Mutating an antibody Fv against a 3-hydroxyacyl-CoA dehydrogenase domain

The binder covers a largely charged surface, a glutamate-rich helix and the strand beside it, on a 3-hydroxyacyl-CoA dehydrogenase NAD-binding domain-containing protein from Streptomycetaceae. All structures and binding outcomes here are computed, and none is measured.

Target: MAFTVPADVENRPVAVIGSGTLGRRIALMFATRGGEVRIYDKSKEAGEAARAYVVENVAEVAAGIEGGSPGRAGVTDDMAEALAGAWLVVEAVPERLGAPTCPPDRASC

Starting antibody Fv: VH: QVQLTESGPGLVAPSQSLSITCTVSGFSLTDLSVHWVRQPPGKGLEWLVVIYPRGAAHYNSALKSRLSISKDNSKSQVFLKMNSLQTDDTAMYYCARGHTMDYWGQGTTLTVSS VL: DIELTQSPATLSVTPGDSVSLSCRASQSIMDSLHWYQQKSHESPRLLIKYSDTLESGIPSRFSGSGSGTDFTLSINSVETEDFGMYFCQQSYALPFTFGGGTKLEIK

Backbone model:
Amino acid sequence: MAFTVPADVENRPVAVIGSGTLGRRIALMFATRGGEVRIYDKSKEAGEAARAYVVENVAEVAAGIEGGSPGRAGVTDDMAEALAGAWLVVEAVPERLGAPTCPPDRASC
Amino acid sequence: QVQLTESGPGLVAPSQSLSITCTVSGFSLTDLSVHWVRQPPGKGLEWLVVIYPRGAAHYNSALKSRLSISKDNSKSQVFLKMNSLQTDDTAMYYCARGHTMDYWGQGTTLTVSS
Amino acid sequence: DIELTQSPATLSVTPGDSVSLSCRASQSIMDSLHWYQQKSHESPRLLIKYSDTLESGIPSRFSGSGSGTDFTLSINSVETEDFGMYFCQQSYALPFTFGGGTKLEIK
């Protein structure tokens, strides 16, 4: 089932929890739509690697997508900073992939 | 040993075009992006453009209509072209490696003068 | 475009002084802020990446801090080779942008 983003995605960040191989690919996917993606990881090295992956690939991937635009990617080890204003939170760990961390209504985060 | 070296014409008349080349060694253009940055005499730094490993580019919108970037991976060369040169394009032009711009060339001076 | 405002424009100090240089972003850039030194007739040199990570080969008297919109480069006990220009640069959003620079000069 395809994931559908809100019409105003460029104004609200997506938070990706976990910066492993899956997490960075999810972050890249959202960044190709011109929006802001915040990658959370306690490990500075892992977070930096994930951001490097996104930044070095986003323009090329976005160019291949109708309506694509290179977005912005940031990294933090502070969960509160990652979640601030996020319209979507994605847990990119093996046992919790894709599960929301808050209720599905838009006011709960 | 990572090295970037710019080469260009030095002096160009207004309204003409600039072509400058960044030759790299110690890394592959298929692995890392290359950026161009300029610096007018006695002034700050202005980011111009990036070319990514697979050839996509993103231009500073203020200059996009006049800039083009390309590369030849087998020659380890990146090419910057700027059209419709004016005197305020006089600057030192640098190429730099990767998203952190951790290595820079020595720069090449462009003077636009009638 | 994200504007970076550096202050002060000029710092006049004596070797051995400790100094702080400020960079303020027009919107949050999280930690995507880098610091460069440029000495006379030289190319910029990366000092600090991502706000606080010291680049390999850079003396430990240099340090960086900040996140969001306010960033600081600190030099503990300035040495004679430290005089020159200092620039901040953000890599959070394209186009990348630089601050206007701070000149560190001998008093």

Binder residues are marked HC (heavy chain) or LC (light chain), and unmarked residues are the target's. Numbering is sequential along each chain. Each round mutates the baseline, the best design so far, and is compared with it.

Round 1 changes HC histidine 99 to arginine, LC aspartate 31 to leucine and LC tyrosine 92 to tryptophan. The histidine hydrogen-bonds to target Glu56, the aspartate forms a salt bridge with Arg51, and the tyrosine lies against Glu36 and Arg72 to Gly74. The modelled interaction gets weaker. No reliable pose emerges, though leucine's inability to form a salt bridge may contribute.

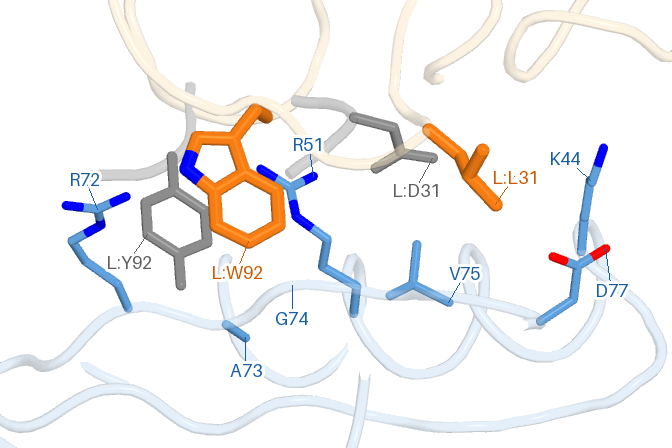
LC tyrosine 92 to tryptophan and aspartate 31 to leucine near Arg51 and Arg72, with old side chains gray, new ones orange and target residues blue. Throughout, dashed lines are the polar contacts of just the one model drawn; only those that persist from model to model count as bonds in the text.

Round 2 mutates HC serine 33 to asparagine, HC tyrosine 52 to aspartate and HC arginine 54 to tyrosine. The serine hydrogen-bonds to target Glu56, the tyrosine covers Glu56, Ala59 and Glu60, and the arginine contacts Glu60. The result is a weaker modelled interaction. The new contacts are uncertain, but a more negative loop plausibly suits these glutamates poorly.

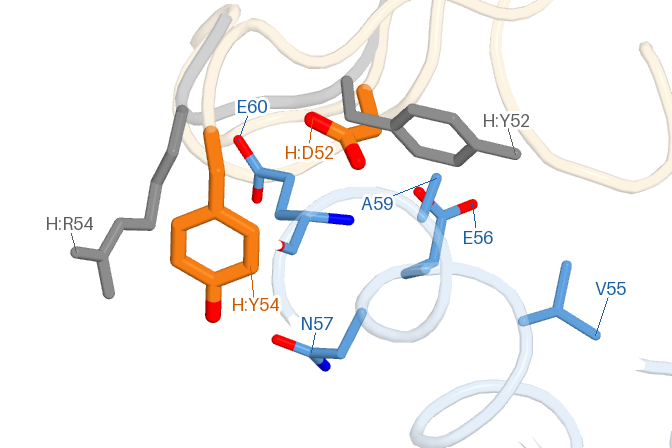
HC tyrosine 52 to aspartate and arginine 54 to tyrosine, overlaid on the baseline pose near Glu56 and Glu60.

Round 3 changes only HC tyrosine 52 to methionine, replacing the ring over target Glu56, Ala59 and Glu60. The modelled interaction weakens. The variant cannot be placed with confidence, and a flexible chain may cover the helix less well than a flat ring.

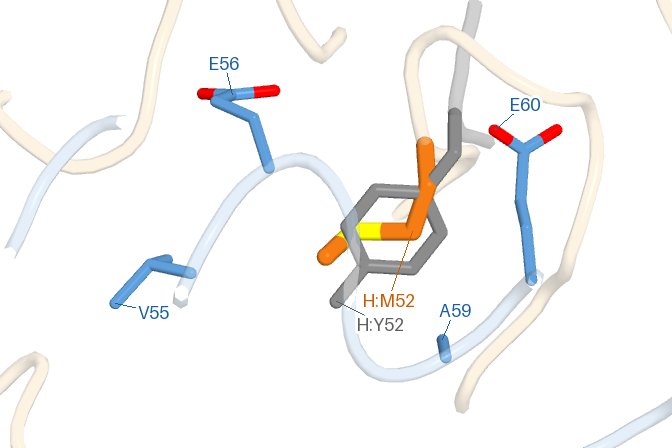
HC tyrosine 52 to methionine, overlaid on the baseline pose near Glu56, Ala59 and Glu60.

Round 4 combines HC serine 33 to threonine, LC tyrosine 50 to proline and LC tyrosine 92 to tryptophan. The old residues touch, respectively, target Glu56, Arg51, and the patch of Glu36 and Arg72 to Gly74. The modelled interaction gets stronger, and this becomes the baseline.

Threonine keeps the hydrogen bonding to Glu56 and, with its extra methyl group, also nestles against it. Proline meets Glu48, while tryptophan covers the same patch as before without the hydrogen bond to Glu36. Target Arg51 loses its salt bridge with LC Asp31 but gains a backbone hydrogen bond with LC Ser91. Better packing may explain the gain, although no single mutation can be credited.

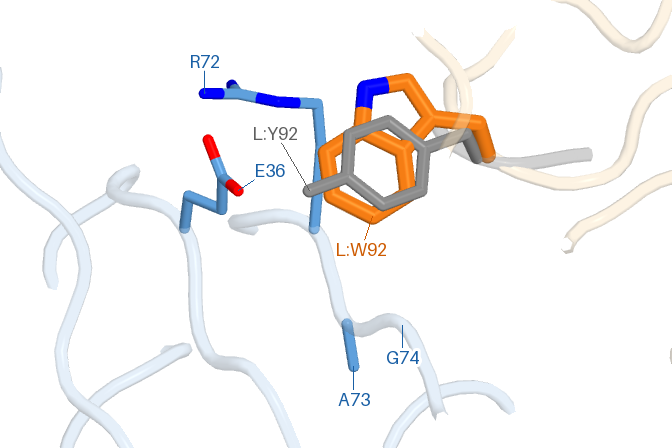
LC tyrosine 92 to tryptophan beside Glu36, Arg72, Ala73 and Gly74.

Round 5 mutates LC proline 50 to glutamine, LC aspartate 52 to asparagine and LC serine 91 to tyrosine. The proline rests on target Glu48, the aspartate pairs with Lys44, and the serine hydrogen-bonds to Arg51. The modelled interaction becomes much weaker. No dependable pose results; a lost charge pair and crowding near Arg51 are possible causes.

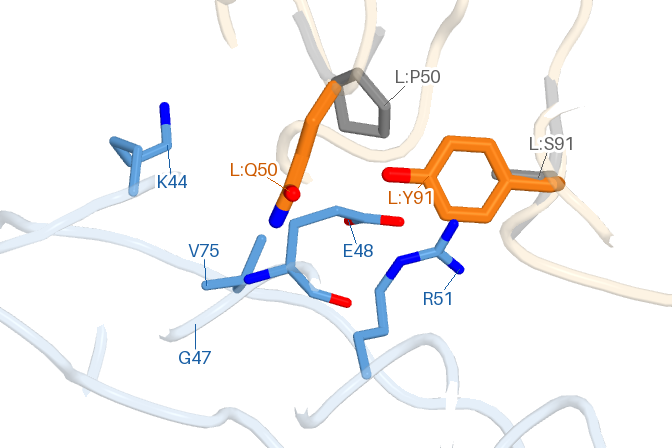
LC serine 91 to tyrosine and proline 50 to glutamine, overlaid on the baseline pose near Glu48 and Arg51.

Round 6 tries HC tyrosine 52 to histidine, HC histidine 99 to isoleucine and LC aspartate 31 to tryptophan. The old HC residues lie on the helix around target Glu56, while the aspartate now pairs with Lys44 and touches Val75. Together they weaken the modelled interaction. Without a clear pose, the cause cannot be traced.

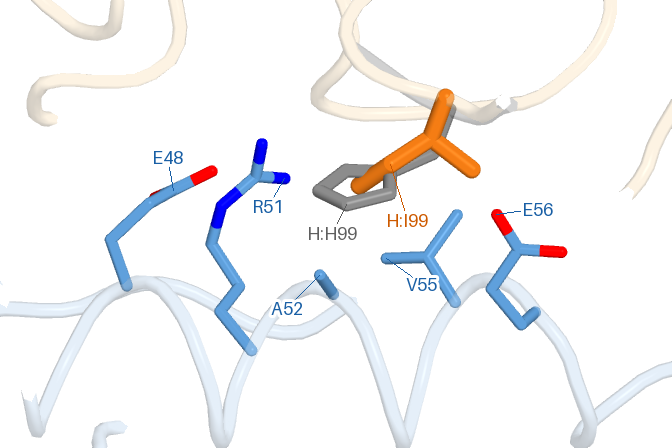
HC histidine 99 to isoleucine near Ala52, Val55 and Glu56.

Round 7 returns LC proline 50 to tyrosine, replacing the residue against target Glu48. The modelled interaction strengthens, and the mutation is kept. The pose shifts, the tyrosine settles on Arg51, and some packing by HC His99 and LC Met30 is lost. An aromatic ring probably suits arginine's flat, charged group. The result also suggests that round 4 gained despite its proline.

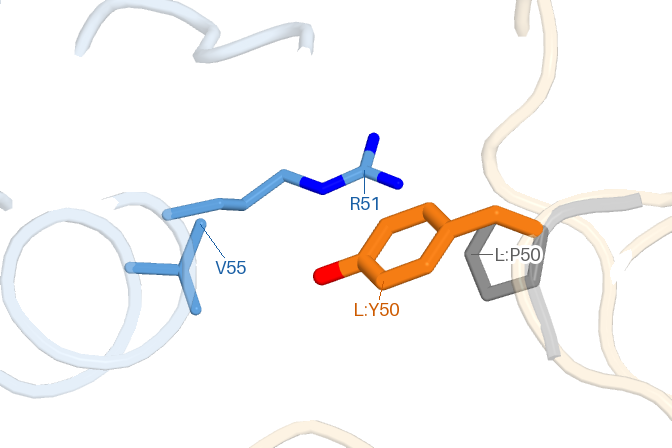
LC proline 50 to tyrosine near Arg51 and Val55, with the old binder overlaid on the new pose.

Round 8 changes LC serine 32 to glutamate, at a position with no consistent target contact. A stronger modelled interaction makes this the new baseline. The glutamate only grazes target Arg51, while framework residue LC Lys49 gains a salt bridge with Glu48. The benefit may come from negative charge near the arginine, or indirectly from that new pair.

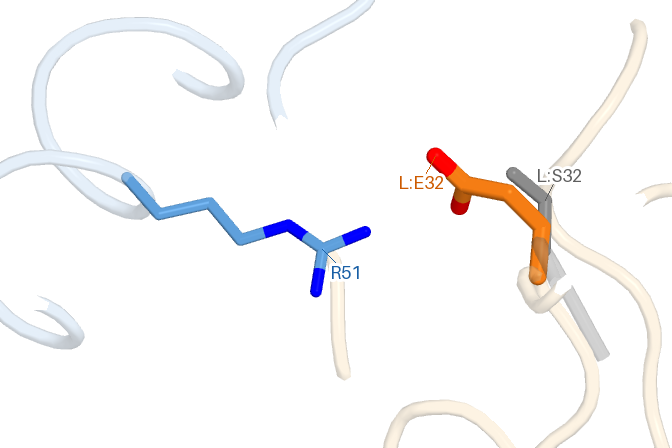
LC serine 32 to glutamate beside Arg51.

Round 9 mutates HC leucine 32 to asparagine, HC glycine 98 to leucine and LC aspartate 31 to glutamate. The leucine rests against target Glu56, the glycine brushes it, and the aspartate is again paired with Arg51. The modelled interaction is far weaker. The pose is unresolved, but bulk in place of glycine or a longer acid may disturb the fit.

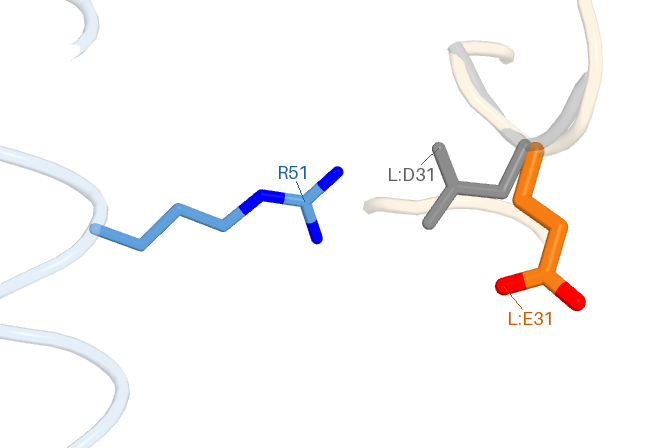
LC aspartate 31 to glutamate, overlaid on the baseline pose beside Arg51.

Round 10 combines HC proline 53 to glutamate, HC alanine 56 to threonine and HC glycine 98 to lysine. The proline and glycine lightly touch the helix, and the alanine sits against target Glu60 with a backbone hydrogen bond. This greatly weakens the modelled interaction. No clear pose is found, perhaps because these small positions lack room for larger residues.

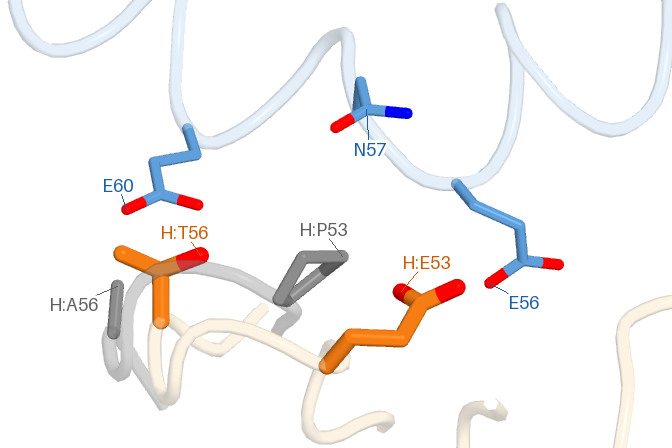
HC proline 53 to glutamate and alanine 56 to threonine near target Glu56, Asn57 and Glu60.

Round 11 changes HC leucine 32 to asparagine, HC arginine 54 to aspartate and LC methionine 30 to lysine. The leucine contacts target Glu56, the arginine holds Glu60 through packing and a backbone hydrogen bond, and the methionine has no regular partner. The modelled interaction gets much weaker. The geometry is uncertain, though aspartate could repel Glu60.

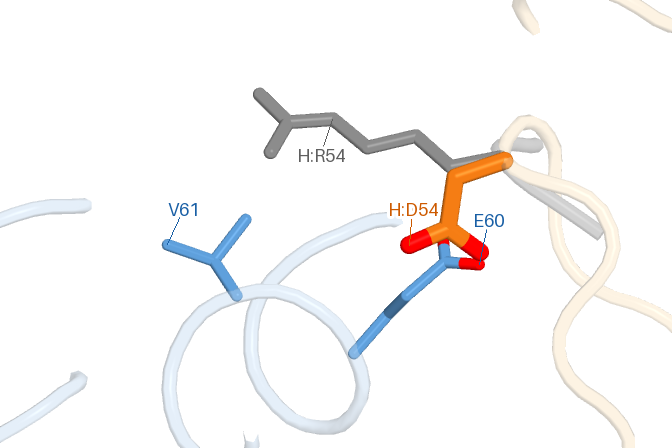
HC arginine 54 to aspartate, overlaid on the baseline pose near Glu60 and Val61.

Round 12 tries HC arginine 54 to tyrosine, LC threonine 53 to arginine and LC tryptophan 92 to glutamate. The arginine meets target Glu60, the threonine skims Glu48, and the tryptophan lies on Arg72 with a backbone hydrogen bond. A far weaker modelled interaction follows. The binder docks differently, with HC Tyr54 on Glu48 and Arg51, LC Arg53 near Asn57 and Val61, and LC Glu92 hydrogen-bonded to Thr21. Altering both ends of the interface may have undone the earlier arrangement.

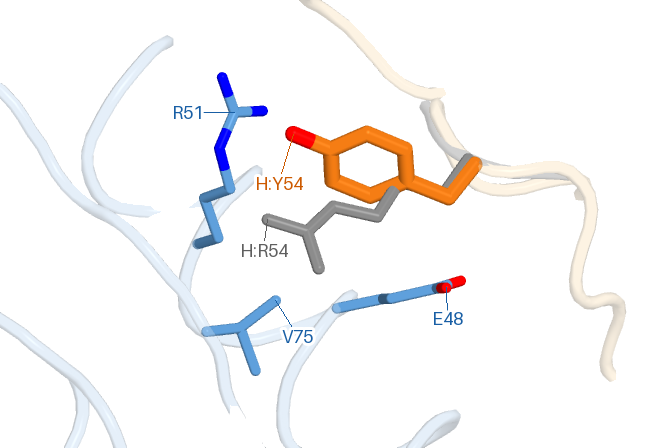
HC arginine 54 to tyrosine near Glu48, Arg51 and Val75, with the old binder overlaid on the new pose.

Round 13 mutates HC proline 53 to lysine, where the proline just reaches target Glu56, Asn57 and Glu60. The modelled interaction weakens sharply. Lysine hydrogen-bonds to Asn57 and LC Met30 meets Glu36, but LC Lys49 loses its salt bridge and LC Trp92 its backbone hydrogen bond. Proline's rigidity may shape the loop in a way that matters more than a complementary charge.

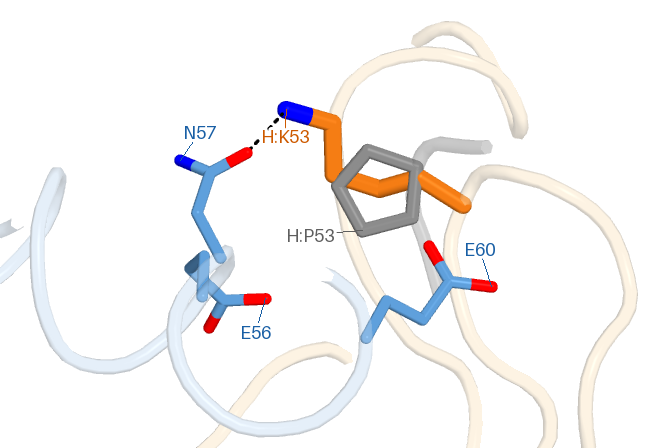
HC proline 53 to lysine beside Glu56, Asn57 and Glu60.

Round 14 tests HC tyrosine 52 to methionine on the current baseline, where the ring covers target Ala59 and Glu60. The modelled interaction is much weaker. As in round 3, no trustworthy pose appears, which supports a need for the tyrosine's shape.

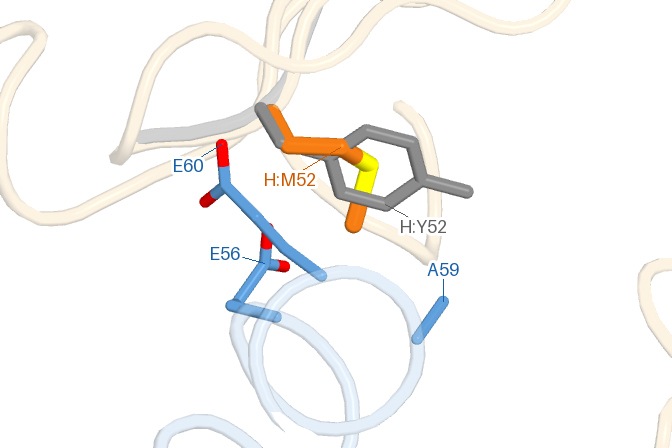
HC tyrosine 52 to methionine, overlaid on the baseline pose beside Glu56, Ala59 and Glu60.

Round 15 combines HC leucine 32 to tyrosine, HC glycine 55 to asparagine and LC tyrosine 50 to histidine. The old residues contact target Glu56, Glu60 and Arg51, respectively. The modelled interaction comes out far weaker. The new contacts cannot be read, but losing the loop glycine or shrinking the ring on Arg51 could contribute.

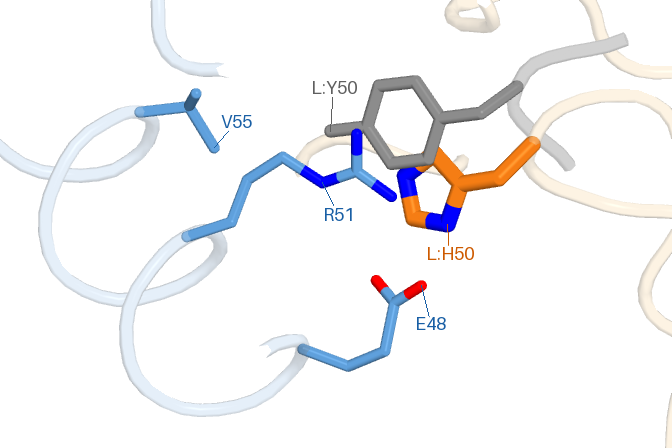
LC tyrosine 50 to histidine near Glu48, Arg51 and Val55.

Round 16 changes HC alanine 56 to glutamate, where the alanine touches target Glu60 and shares a backbone hydrogen bond with it. This makes the modelled interaction much weaker. No pose is well defined, and the likely problem is a larger, negative side chain facing another acid.

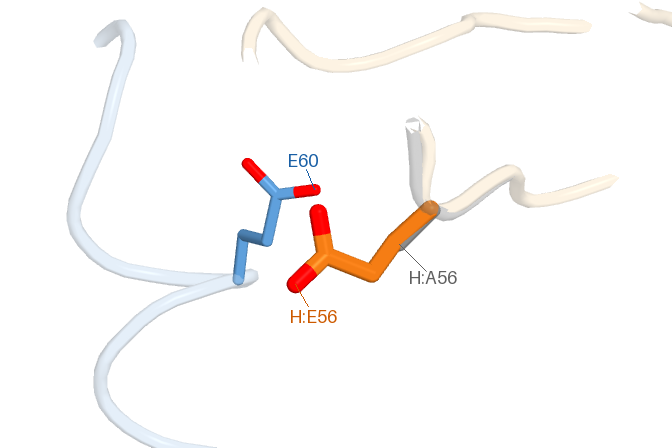
HC alanine 56 to glutamate, overlaid on the baseline pose beside Glu60.

Round 17 mutates HC leucine 32 to histidine, HC arginine 54 to tyrosine and LC methionine 30 to asparagine. The leucine lies against target Glu56 and the arginine against Glu60, while the methionine makes no lasting contact. The modelled interaction weakens greatly. Placement is unreliable. Every variant replacing HC Arg54 has fared worse, although none isolates it.

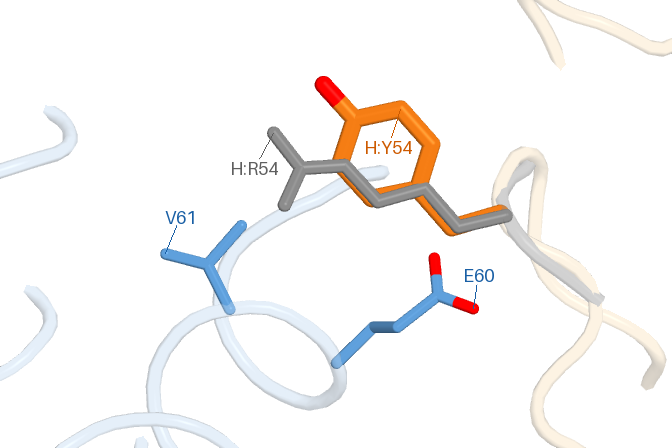
HC arginine 54 to tyrosine, overlaid on the baseline pose near Glu60 and Val61.

Round 18 changes HC glycine 55 to leucine, where the glycine has a backbone hydrogen bond to target Glu60. The modelled interaction gets far weaker. Leucine keeps that bond, so the contacts do not explain the loss. Glycine may allow a backbone turn that strains other residues.

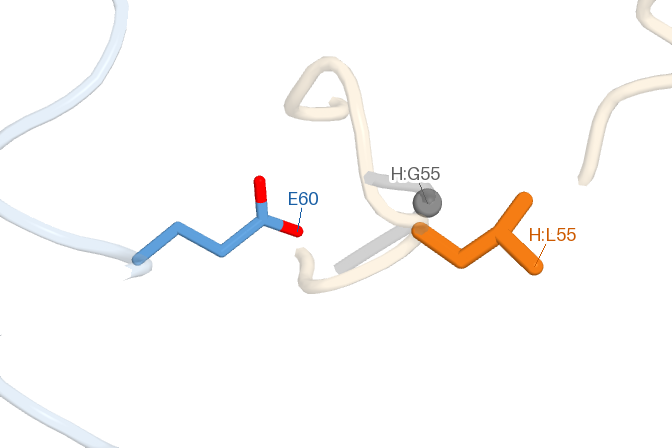
HC glycine 55 to leucine beside Glu60.

The best design is the baseline from round 8, carrying HC serine 33 to threonine, LC serine 32 to glutamate and LC tyrosine 92 to tryptophan. Its modelled interaction is far stronger than the starting design's, and its interface is predicted with moderate confidence.

Final design: VH: QVQLTESGPGLVAPSQSLSITCTVSGFSLTDLTVHWVRQPPGKGLEWLVVIYPRGAAHYNSALKSRLSISKDNSKSQVFLKMNSLQTDDTAMYYCARGHTMDYWGQGTTLTVSS VL: DIELTQSPATLSVTPGDSVSLSCRASQSIMDELHWYQQKSHESPRLLIKYSDTLESGIPSRFSGSGSGTDFTLSINSVETEDFGMYFCQQSWALPFTFGGGTKLEIK

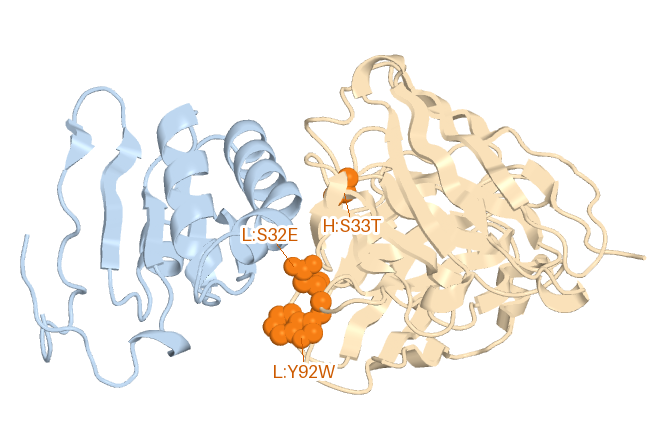
The final complex, with the target pale blue, the binder pale orange and side chains that differ from the start as orange spheres.

The predictions favor a heavy chain that holds the helix's glutamates through hydrogen bonds and close packing. HC Leu32, the small hydroxyl-bearing HC Thr33 and HC His99 surround target Glu56. Around Glu60, the preferred loop has an aromatic HC Tyr52, a rigid HC Pro53, probably a positive HC Arg54, and the small HC Gly55 and HC Ala56.

On the light chain, they favor the acids LC Asp31 and LC Glu32 and the ring of LC Tyr50 around target Arg51, the positive LC Lys49 opposite Glu48, and a large aromatic, LC Trp92, on Arg72. They argue against acids near Glu60, bulk at the small HC loop positions, and trading the loop's proline for lysine simply because the target is acidic there.